# Tuning a minibinder against interleukin-10

The target is interleukin-10 from Bufo.

Target sequence: MKLFFWLLVLNFFCCKEVKSQSGDGEGSCQRVMHIFPAKLRDLRSTFQKVKDYFQMKDNALDTILLEKNLLDDFKSSIGCQTVSEMIRFYLDEVLPLAKVDKNYVTSNVHFMKDKLLDLKLTIKRCQRFLPCDKKSKAVQEIKEKYTTLKEQGIYKAVGEFDIFIDYIEEYLMSRKK

Starting binder: DDDEDERRLSYFLEMEREYKELLEAAEARAARGEGDGDEDRAERRLFAGLADYYLARAEALLQ

Here is the predicted structure of the unmutated complex.
């Protein structure tokens, strides 16, 4: 009985979202661009709650994971693909393993995962971020460095999450000028 | 560098202005009775919050 009710609700919701898809993207994508900075603000605010924990435990002082060549790819013709690949990297390979013995930190990492997933879905709805098929060499290099750091890679990658947010914001700035 | 700070300041002030304009337009619609549901109120709060947020970002750069 309750399962049947939820199936009806899900069908209604799915049909609405499919029909709201835009071909040109000016109307639908313009609305997405209005809310994208809010999602980035919320993500930055959530990260601030765990920033000190991860940055203080990152002891790979002689390396930076998110180097400037990532920003160059964000600003390039593959910028939408690069943003999408980095969101997947954090969602699939970093944040699920960022489990620590402090409940406050772990809860806020879960909030970061939720907000990143919401951002990923927002990008999928806007054609400006979807039609790229070329992979970023910078993201590939980041994944390789991350793997070589093993468990320390988690602290490094989460500790540099503010660099990731700043690079997305730099991309948005470049599109307005 | 200093050029980058000027670019960021300009961007933050532009974003603050744009969200204030969006808020004013949404408030005008509400005054005409054309947008007074829960989603419309949430949208107005979002625009006001974003305008305040970018102003605070700009003020932080000037400190």
């Amino acid at each position: 009985m309750k399962l049947f009710f939820w199936l009806l609700v899900l069908n209604f919701f799915c049909c609405k979202e499919v029909k709201s898809q835009s071909g040109d993207g000016e109307g639908s994508c313009q609305r997405v661009m209005h809310i994208f900075p809010a999602k980035l603000r919320d993500l930055r605010s959530t990260f601030q709650k765990v920033k000190d924990y991860f940055q203080m435990k990152d002891n790979a002082l002689d390396t930076i994971l998110l180097e400037k060549n990532l920003l160059d790819d964000f600003k390039s013709s593959i910028g939408c693909q690069t943003v999408s690949e980095m969101i997947r990297f954090y969602l699939d390979e970093v944040l699920p393993l960022a489990k620590v013995d402090k409940n406050y930190v772990t809860s806020n990492v879960h909030f970061m995962k939720d907000k990143l997933l919401d951002l990923k879905l927002t990008i999928k709805r806007c054609q400006r971020f979807l039609p790229c098929d070329k992979k970023s060499k910078a993201v590939q290099e980041i994944k390789e460095k991350y793997t070589t750091l093993k468990e320390q890679g988690i602290y490094k990658a989460v500790g540099e999450f503010d660099i990731f947010i700043d690079y997305i914001e730099e991309y948005l700035m470049s599109r307005k000028k | 560098d200093d050029d980058e700070d000027e670019r960021r300041l300009s961007y933050f002030l532009e974003m603050e202005r744009e969200y204030k304009e969006l808020l004013e337009a949404a408030e005008a619609r509400a005054a005409r009775g054309e947008g007074d549901g829960d989603e419309d109120r949430a949208e107005r709060r979002l625009f006001a919050g974003l305008a305040d947020y970018y102003l605070a970002r700009a003020e932080a750069l000037l400190q």

All structures and effects of sequence changes described here are computed predictions, not measurements.

## 1. S10A

The starting binder is our first template. Its Ser10, in helix 1, has no lasting contact with the target. Does S10A improve binding?

No, predicted binding stays about the same. Alanine makes no steady contact either, and the template stays.

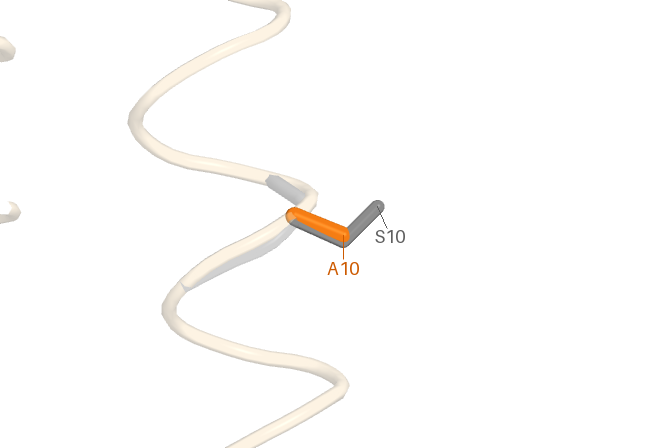
S10A has no target residue near enough to draw; close-ups show old side chains gray, new ones orange and target residues blue. Only one of the repeated predictions is pictured each time, with dashes for its possible hydrogen bonds; the text follows the consensus of the predictions, so the two can differ.

## 2. E14M and L46Y

The binder's Glu14 forms a salt bridge with target Lys176, while Leu46 in helix 2 grazes target Ile35, Ala38 and Arg41. If E14M and L46Y were made, would binding suffer?

Yes, predicted binding would suffer badly, with no reliable placement of the binder. The lost charge, the bulkier ring or both could be responsible.

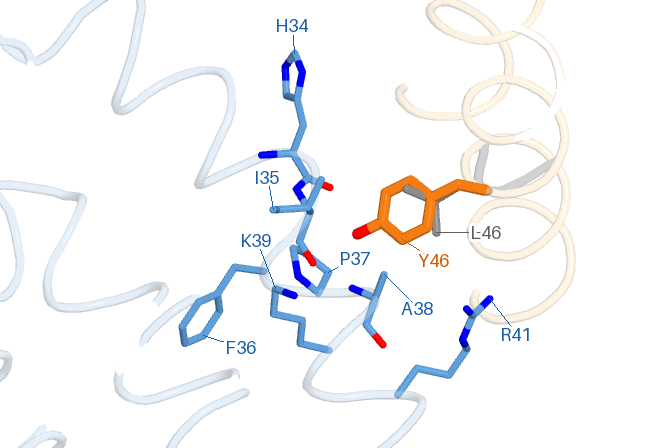
L46Y beside target residues His34 through Lys39, and Arg41.

## 3. R41V

The binder's own Arg41, in helix 2, holds no steady contact. Does R41V disrupt association with the target?

No, modelled association is essentially unaffected. Valine also stays clear of the interface, and the template is unchanged.

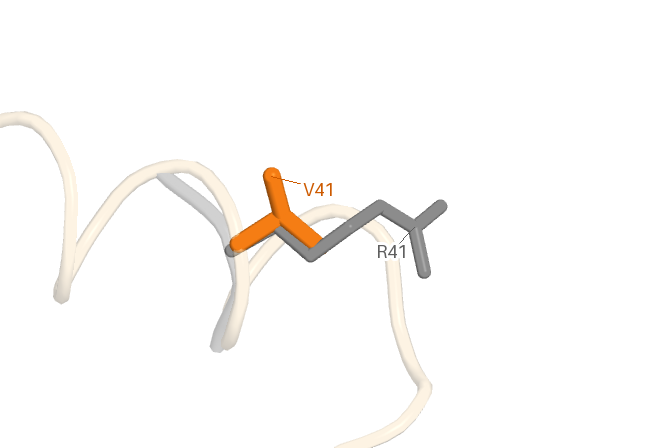
R41V, with no target residue close enough to show.

## 4. R8H and F12S

In binder helix 1, Arg8 pairs with target Glu170 and rests against Met173, and Phe12 brushes target Glu169. Do R8H and F12S strengthen binding?

No, predicted binding is far weaker, and no convincing complex forms. Histidine is shorter than arginine and mostly uncharged, while serine removes a large nonpolar surface. Either could matter.

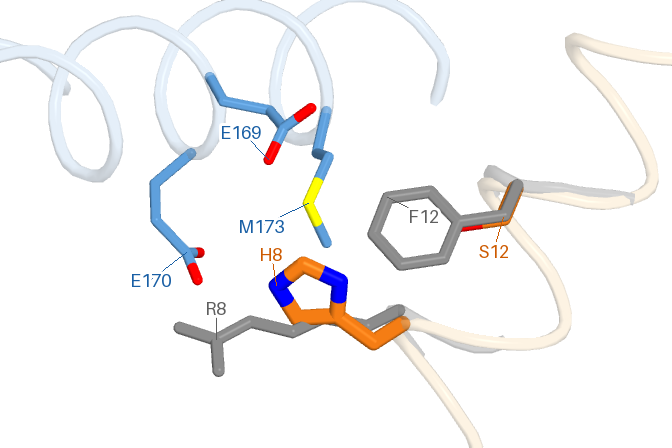
R8H and F12S near target Glu169, Glu170 and Met173.

## 5. L62R

Leu62, near the end of binder helix 2, makes no regular contact. Would L62R cost any affinity?

No, computed affinity would hold roughly steady. Arginine finds no partner on the target, and the change is set aside.

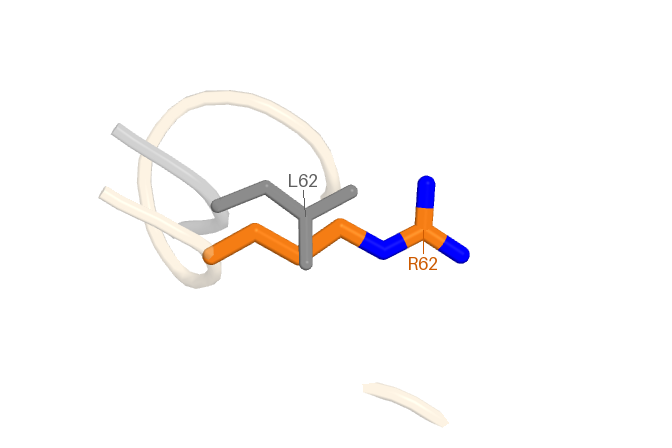
L62R, too far from the target for any of its residues to be drawn.

## 6. E14Y

The binder's Glu14 lies against target Lys176 and pairs with its charge. Does E14Y disturb association?

Yes, predicted association is severely disrupted, leaving the binder without a dependable position. Both variants that remove this acid fare badly, which suggests that the salt bridge helps anchor this template.

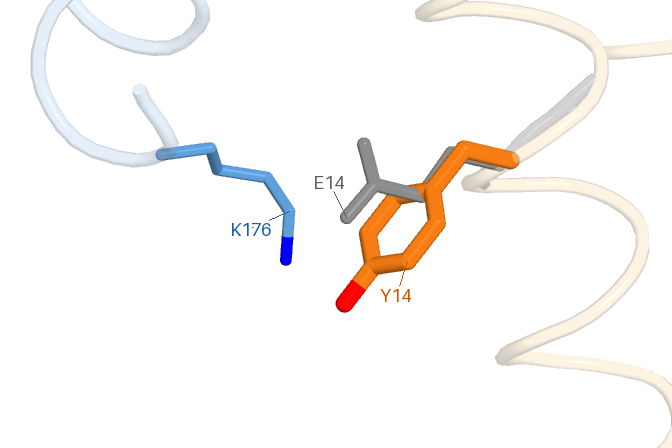
E14Y next to target Lys176.

## 7. E4H

Glu4, early in binder helix 1, sits close to another acid, target Glu170. Does E4H make the binder bind better?

Yes, predicted binding goes up, and this variant becomes the template. His4 only skims target Glu170 and Met173, so the gain probably comes from relieving repulsion between negative charges.

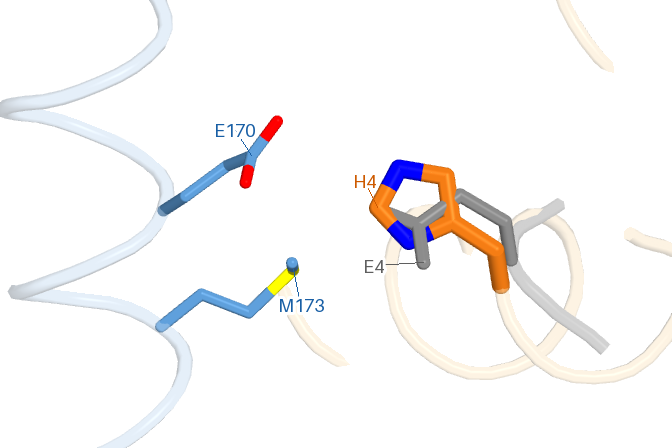
E4H with target Glu170 and Met173.

## 8. R8E

In this template, the binder's Arg8 leans on target Met173. If R8E were made, would binding suffer?

Yes, modelled binding would fall sharply, with no trustworthy arrangement of the two proteins. An acid here is probably repelled by target Glu170, the arginine's partner in the starting binder. The template keeps Arg8.

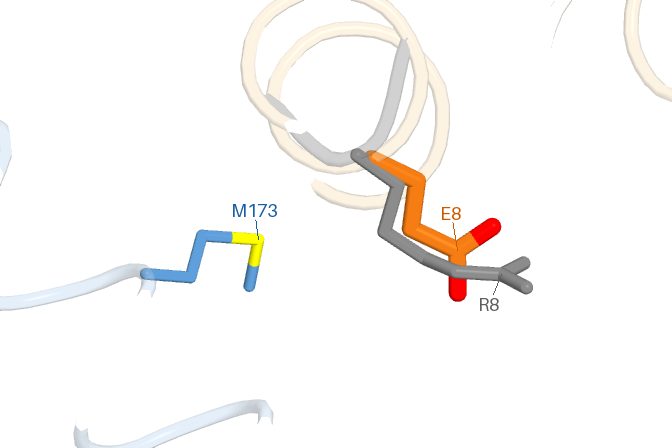
R8E beside target Met173.

## 9. L50N

Leu50, in binder helix 2, nestles against target Ala38 and Arg41. Does L50N disrupt association?

No, association is predicted to improve, giving a new template. The binder shifts, and Asn50 hydrogen-bonds to the backbone of target His34 while resting on Pro37. The binder's Tyr19 moves its hydrogen bond from that backbone to the His34 side chain, and its Arg8 trades target Met173 for a salt bridge with Glu170. A short amide seems to satisfy the backbone in a way leucine cannot.

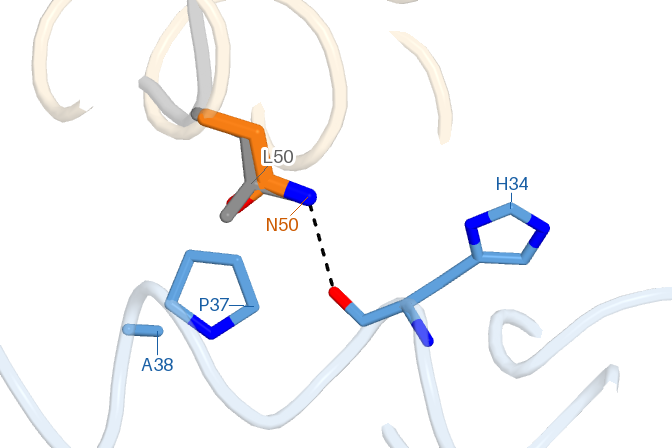
L50N with target His34, Pro37 and Ala38.

## 10. Y11F and L46I

The binder's Tyr11 lies against target Met173 and Lys176, and its Leu46 lightly meets target His34 and Ile35. Do Y11F and L46I improve binding?

No, predicted binding is weaker, so the template stays. Phe11 keeps both neighbours and Ile46 settles against target His34, so the contacts do not explain the drop or show which change causes it.

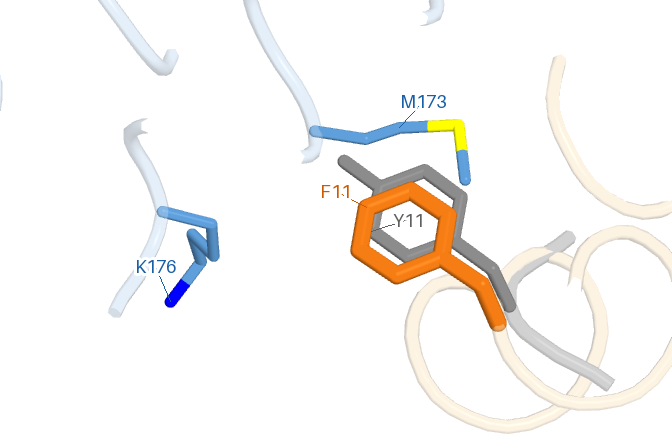
Y11F against target Met173 and Lys176.

## 11. R45P

Arg45, in binder helix 2, has no stable contact with the target. Would binding suffer with R45P?

No, it is expected to hold about level. Pro45 makes no steady contact, though the binder's Arg8 gains a salt bridge with target Asp166. Proline usually strains a helix, a cost that does not show here. The change is not kept.

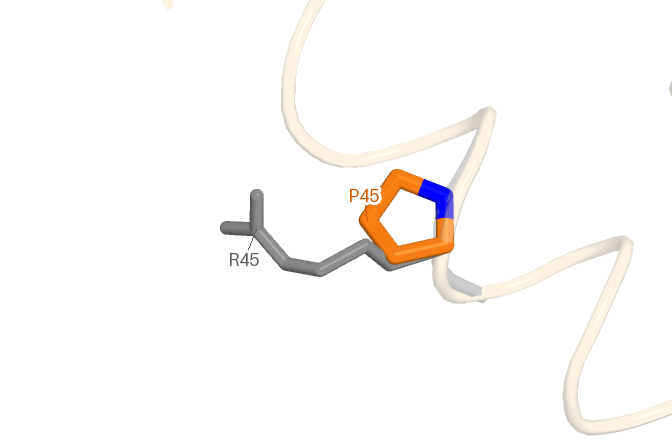
R45P, with no target residue within drawing range.

## 12. H4E and L62R

The binder's His4 now touches and hydrogen-bonds to target Glu170, while Leu62 remains off the interface. Do H4E and L62R disrupt association?

No, predicted association is stronger, and both changes enter the template. The restored Glu4 forms a salt bridge with target Lys75, and Arg62 has no steady contact. The shift that came with L50N may have given the acid a better partner. L62R alone made little difference on an earlier template, but neither change is tested separately on this one.

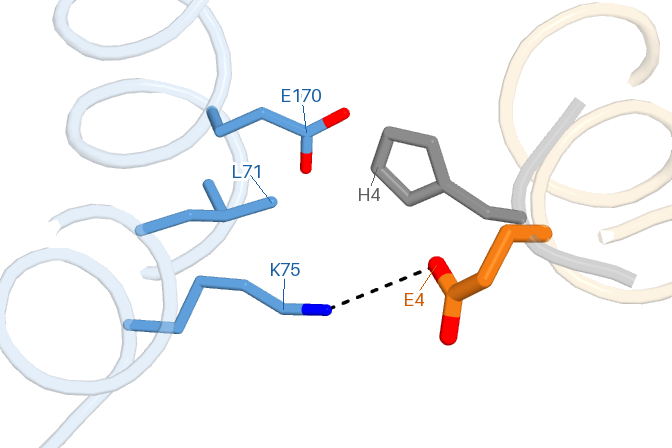
H4E among target Leu71, Lys75 and Glu170.

## 13. Y19L and F47T

Binder residues Tyr19 and Phe47, one from each helix, both press on target His34, and Tyr19 also hydrogen-bonds to it. Do Y19L and F47T help binding?

No, computed binding drops steeply, and the binder has no credible docking position. Removing two rings and a hydroxyl probably dismantles the cradle around the histidine, though the blame cannot be divided.

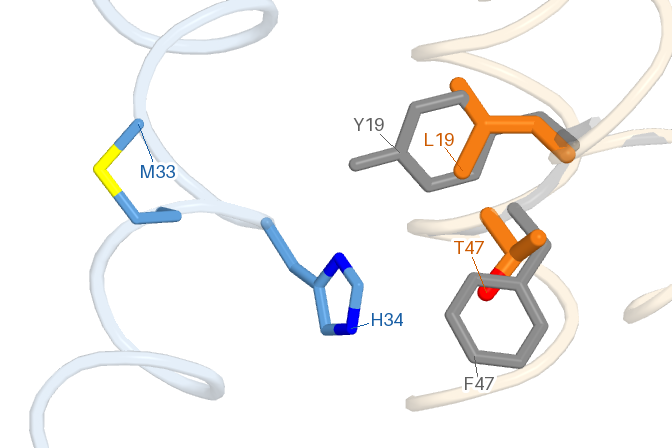
Y19L and F47T near target Met33 and His34.

## 14. Y11R

The ring of the binder's Tyr11 spans target Met173 and Lys176. If Y11R were made, would binding weaken?

Yes, predicted binding would weaken, and Tyr11 stays. Arg11 touches target Met173 and hydrogen-bonds to its backbone but loses Lys176. The binder's Phe12 gains contact with Met173, while its Arg7 loses a salt bridge to target Glu170. A positive side chain may be a poor neighbour for the lysine.

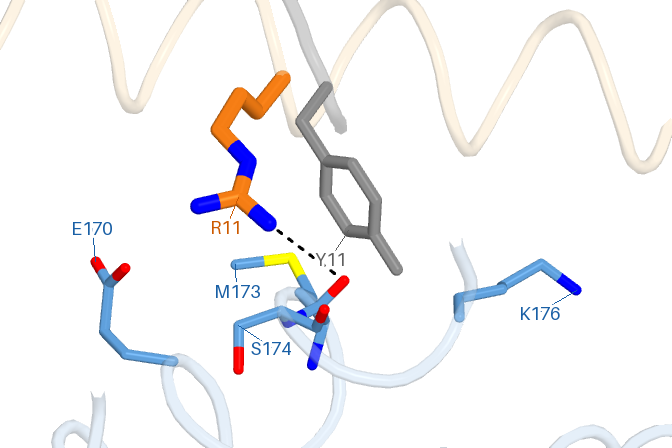
Y11R with target Glu170, Met173, Ser174 and Lys176.

## 15. E4P and Y53E

The binder's Glu4 pairs with target Lys75. Its Tyr53, in helix 2, covers target Pro37, Leu40 and Arg41 and hydrogen-bonds to Arg44 and Glu169. Do E4P and Y53E disrupt association?

Yes, modelled association is greatly weakened. Pro4 has no steady contact, and Glu53 retains only target Arg41, now through a salt bridge. The binder's Arg57 also stops resting on target Arg44. Losing the tyrosine's broad footprint is a plausible cause, but E4P may contribute.

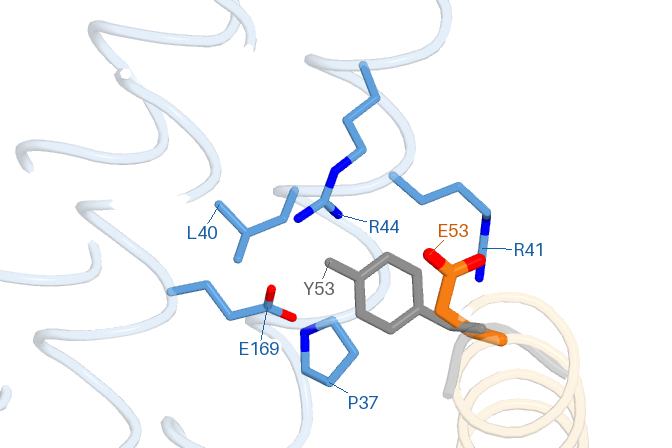
Y53E facing target Pro37, Leu40, Arg41, Arg44 and Glu169.

## 16. N50Q

The binder's Asn50 bonds to the backbone of target His34 and touches Pro37. Does N50Q, one carbon longer, improve binding?

No, predicted binding is much worse. The binder shifts, Gln50 meets target Ala38 and hydrogen-bonds to Arg41, and the binder's Tyr19 lets go of target His34. The same amide on a longer arm apparently cannot preserve the fit.

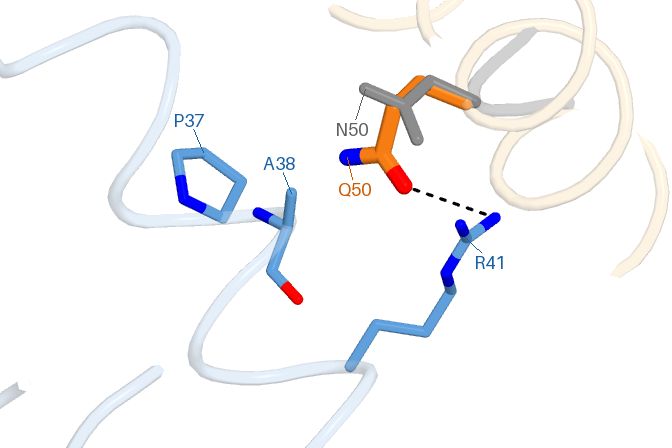
N50Q beside target Pro37, Ala38 and Arg41.

## 17. N50D and R57M

Asn50 holds the target's His34 backbone. Further along binder helix 2, Arg57 lies against target Arg44 and forms salt bridges with Asp166 and Glu169. Would N50D and R57M harm binding?

Yes, predicted binding would suffer heavily, with no clear binding position. Aspartate lacks asparagine's hydrogen-bond donor and methionine cannot form salt bridges, so either loss could be decisive.

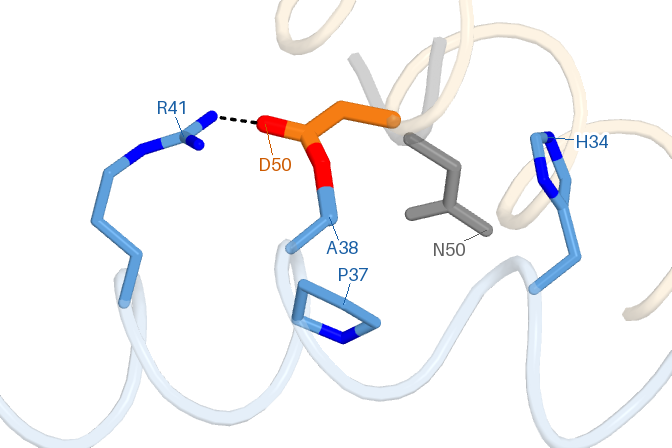
N50D near target His34, Pro37, Ala38 and Arg41.

## 18. M15F

Met15, in binder helix 1, rests on target Lys176. Does M15F disrupt association?

Yes, computed association is far poorer. Phe15 keeps that contact, and both it and the binder's Phe12 gain contact with target Met173, so the contacts do not account for the loss. A rigid ring may fit less easily than flexible methionine.

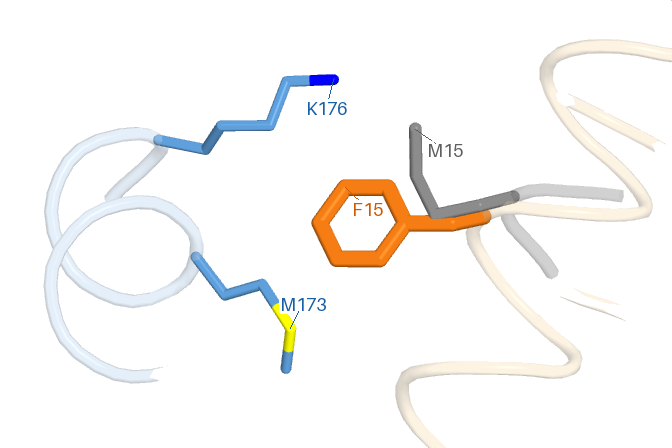
M15F with target Met173 and Lys176.

## What the predictions favor

The best design is variant 12, which differs from the start by L50N and L62R. Its interface is modelled with confidence, and it is predicted to bind far better than the starting binder.

Final sequence: DDDEDERRLSYFLEMEREYKELLEAAEARAARGEGDGDEDRAERRLFAGNADYYLARAEALRQ

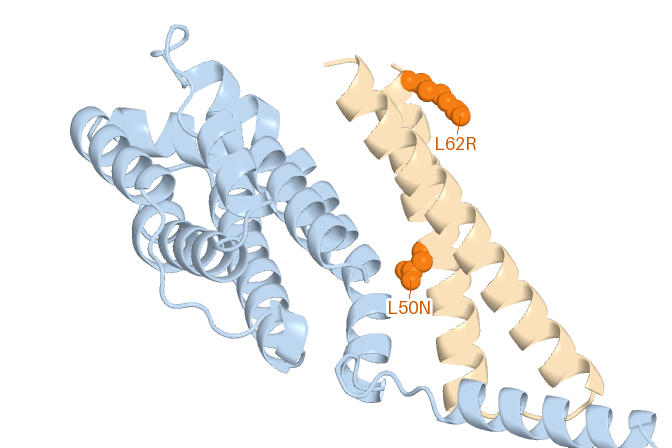
The final complex, with the target pale blue, the binder pale orange and side chains that differ from the start as orange spheres.

Around target His34 and Pro37, the predictions favor a short, neutral amide at binder position 50, where asparagine outperforms leucine and glutamine. Aromatic residues surround it: the binder's Tyr19 and Phe47 hold target His34, and its Tyr53 and Tyr54 cover target Pro37.

The target's acidic patch of Asp166, Glu169 and Glu170 is met by arginines at binder positions 7, 8 and 57. Near target Met173 and Lys176, the predictions prefer binder Tyr11 and Met15, and they favor keeping Glu14, although its salt bridge is not among the final contacts. Binder position 4 depends on placement, with glutamate apparently a liability beside target Glu170 but useful beside Lys75.

Binder positions 10, 41, 45 and 62 tolerate the changes tried. The things to avoid are an acid at 8, arginine at 11, a ring at 14 or 15, a longer amide at 50 and, on the evidence of paired changes only, removing the rings at 19, 47 and 53.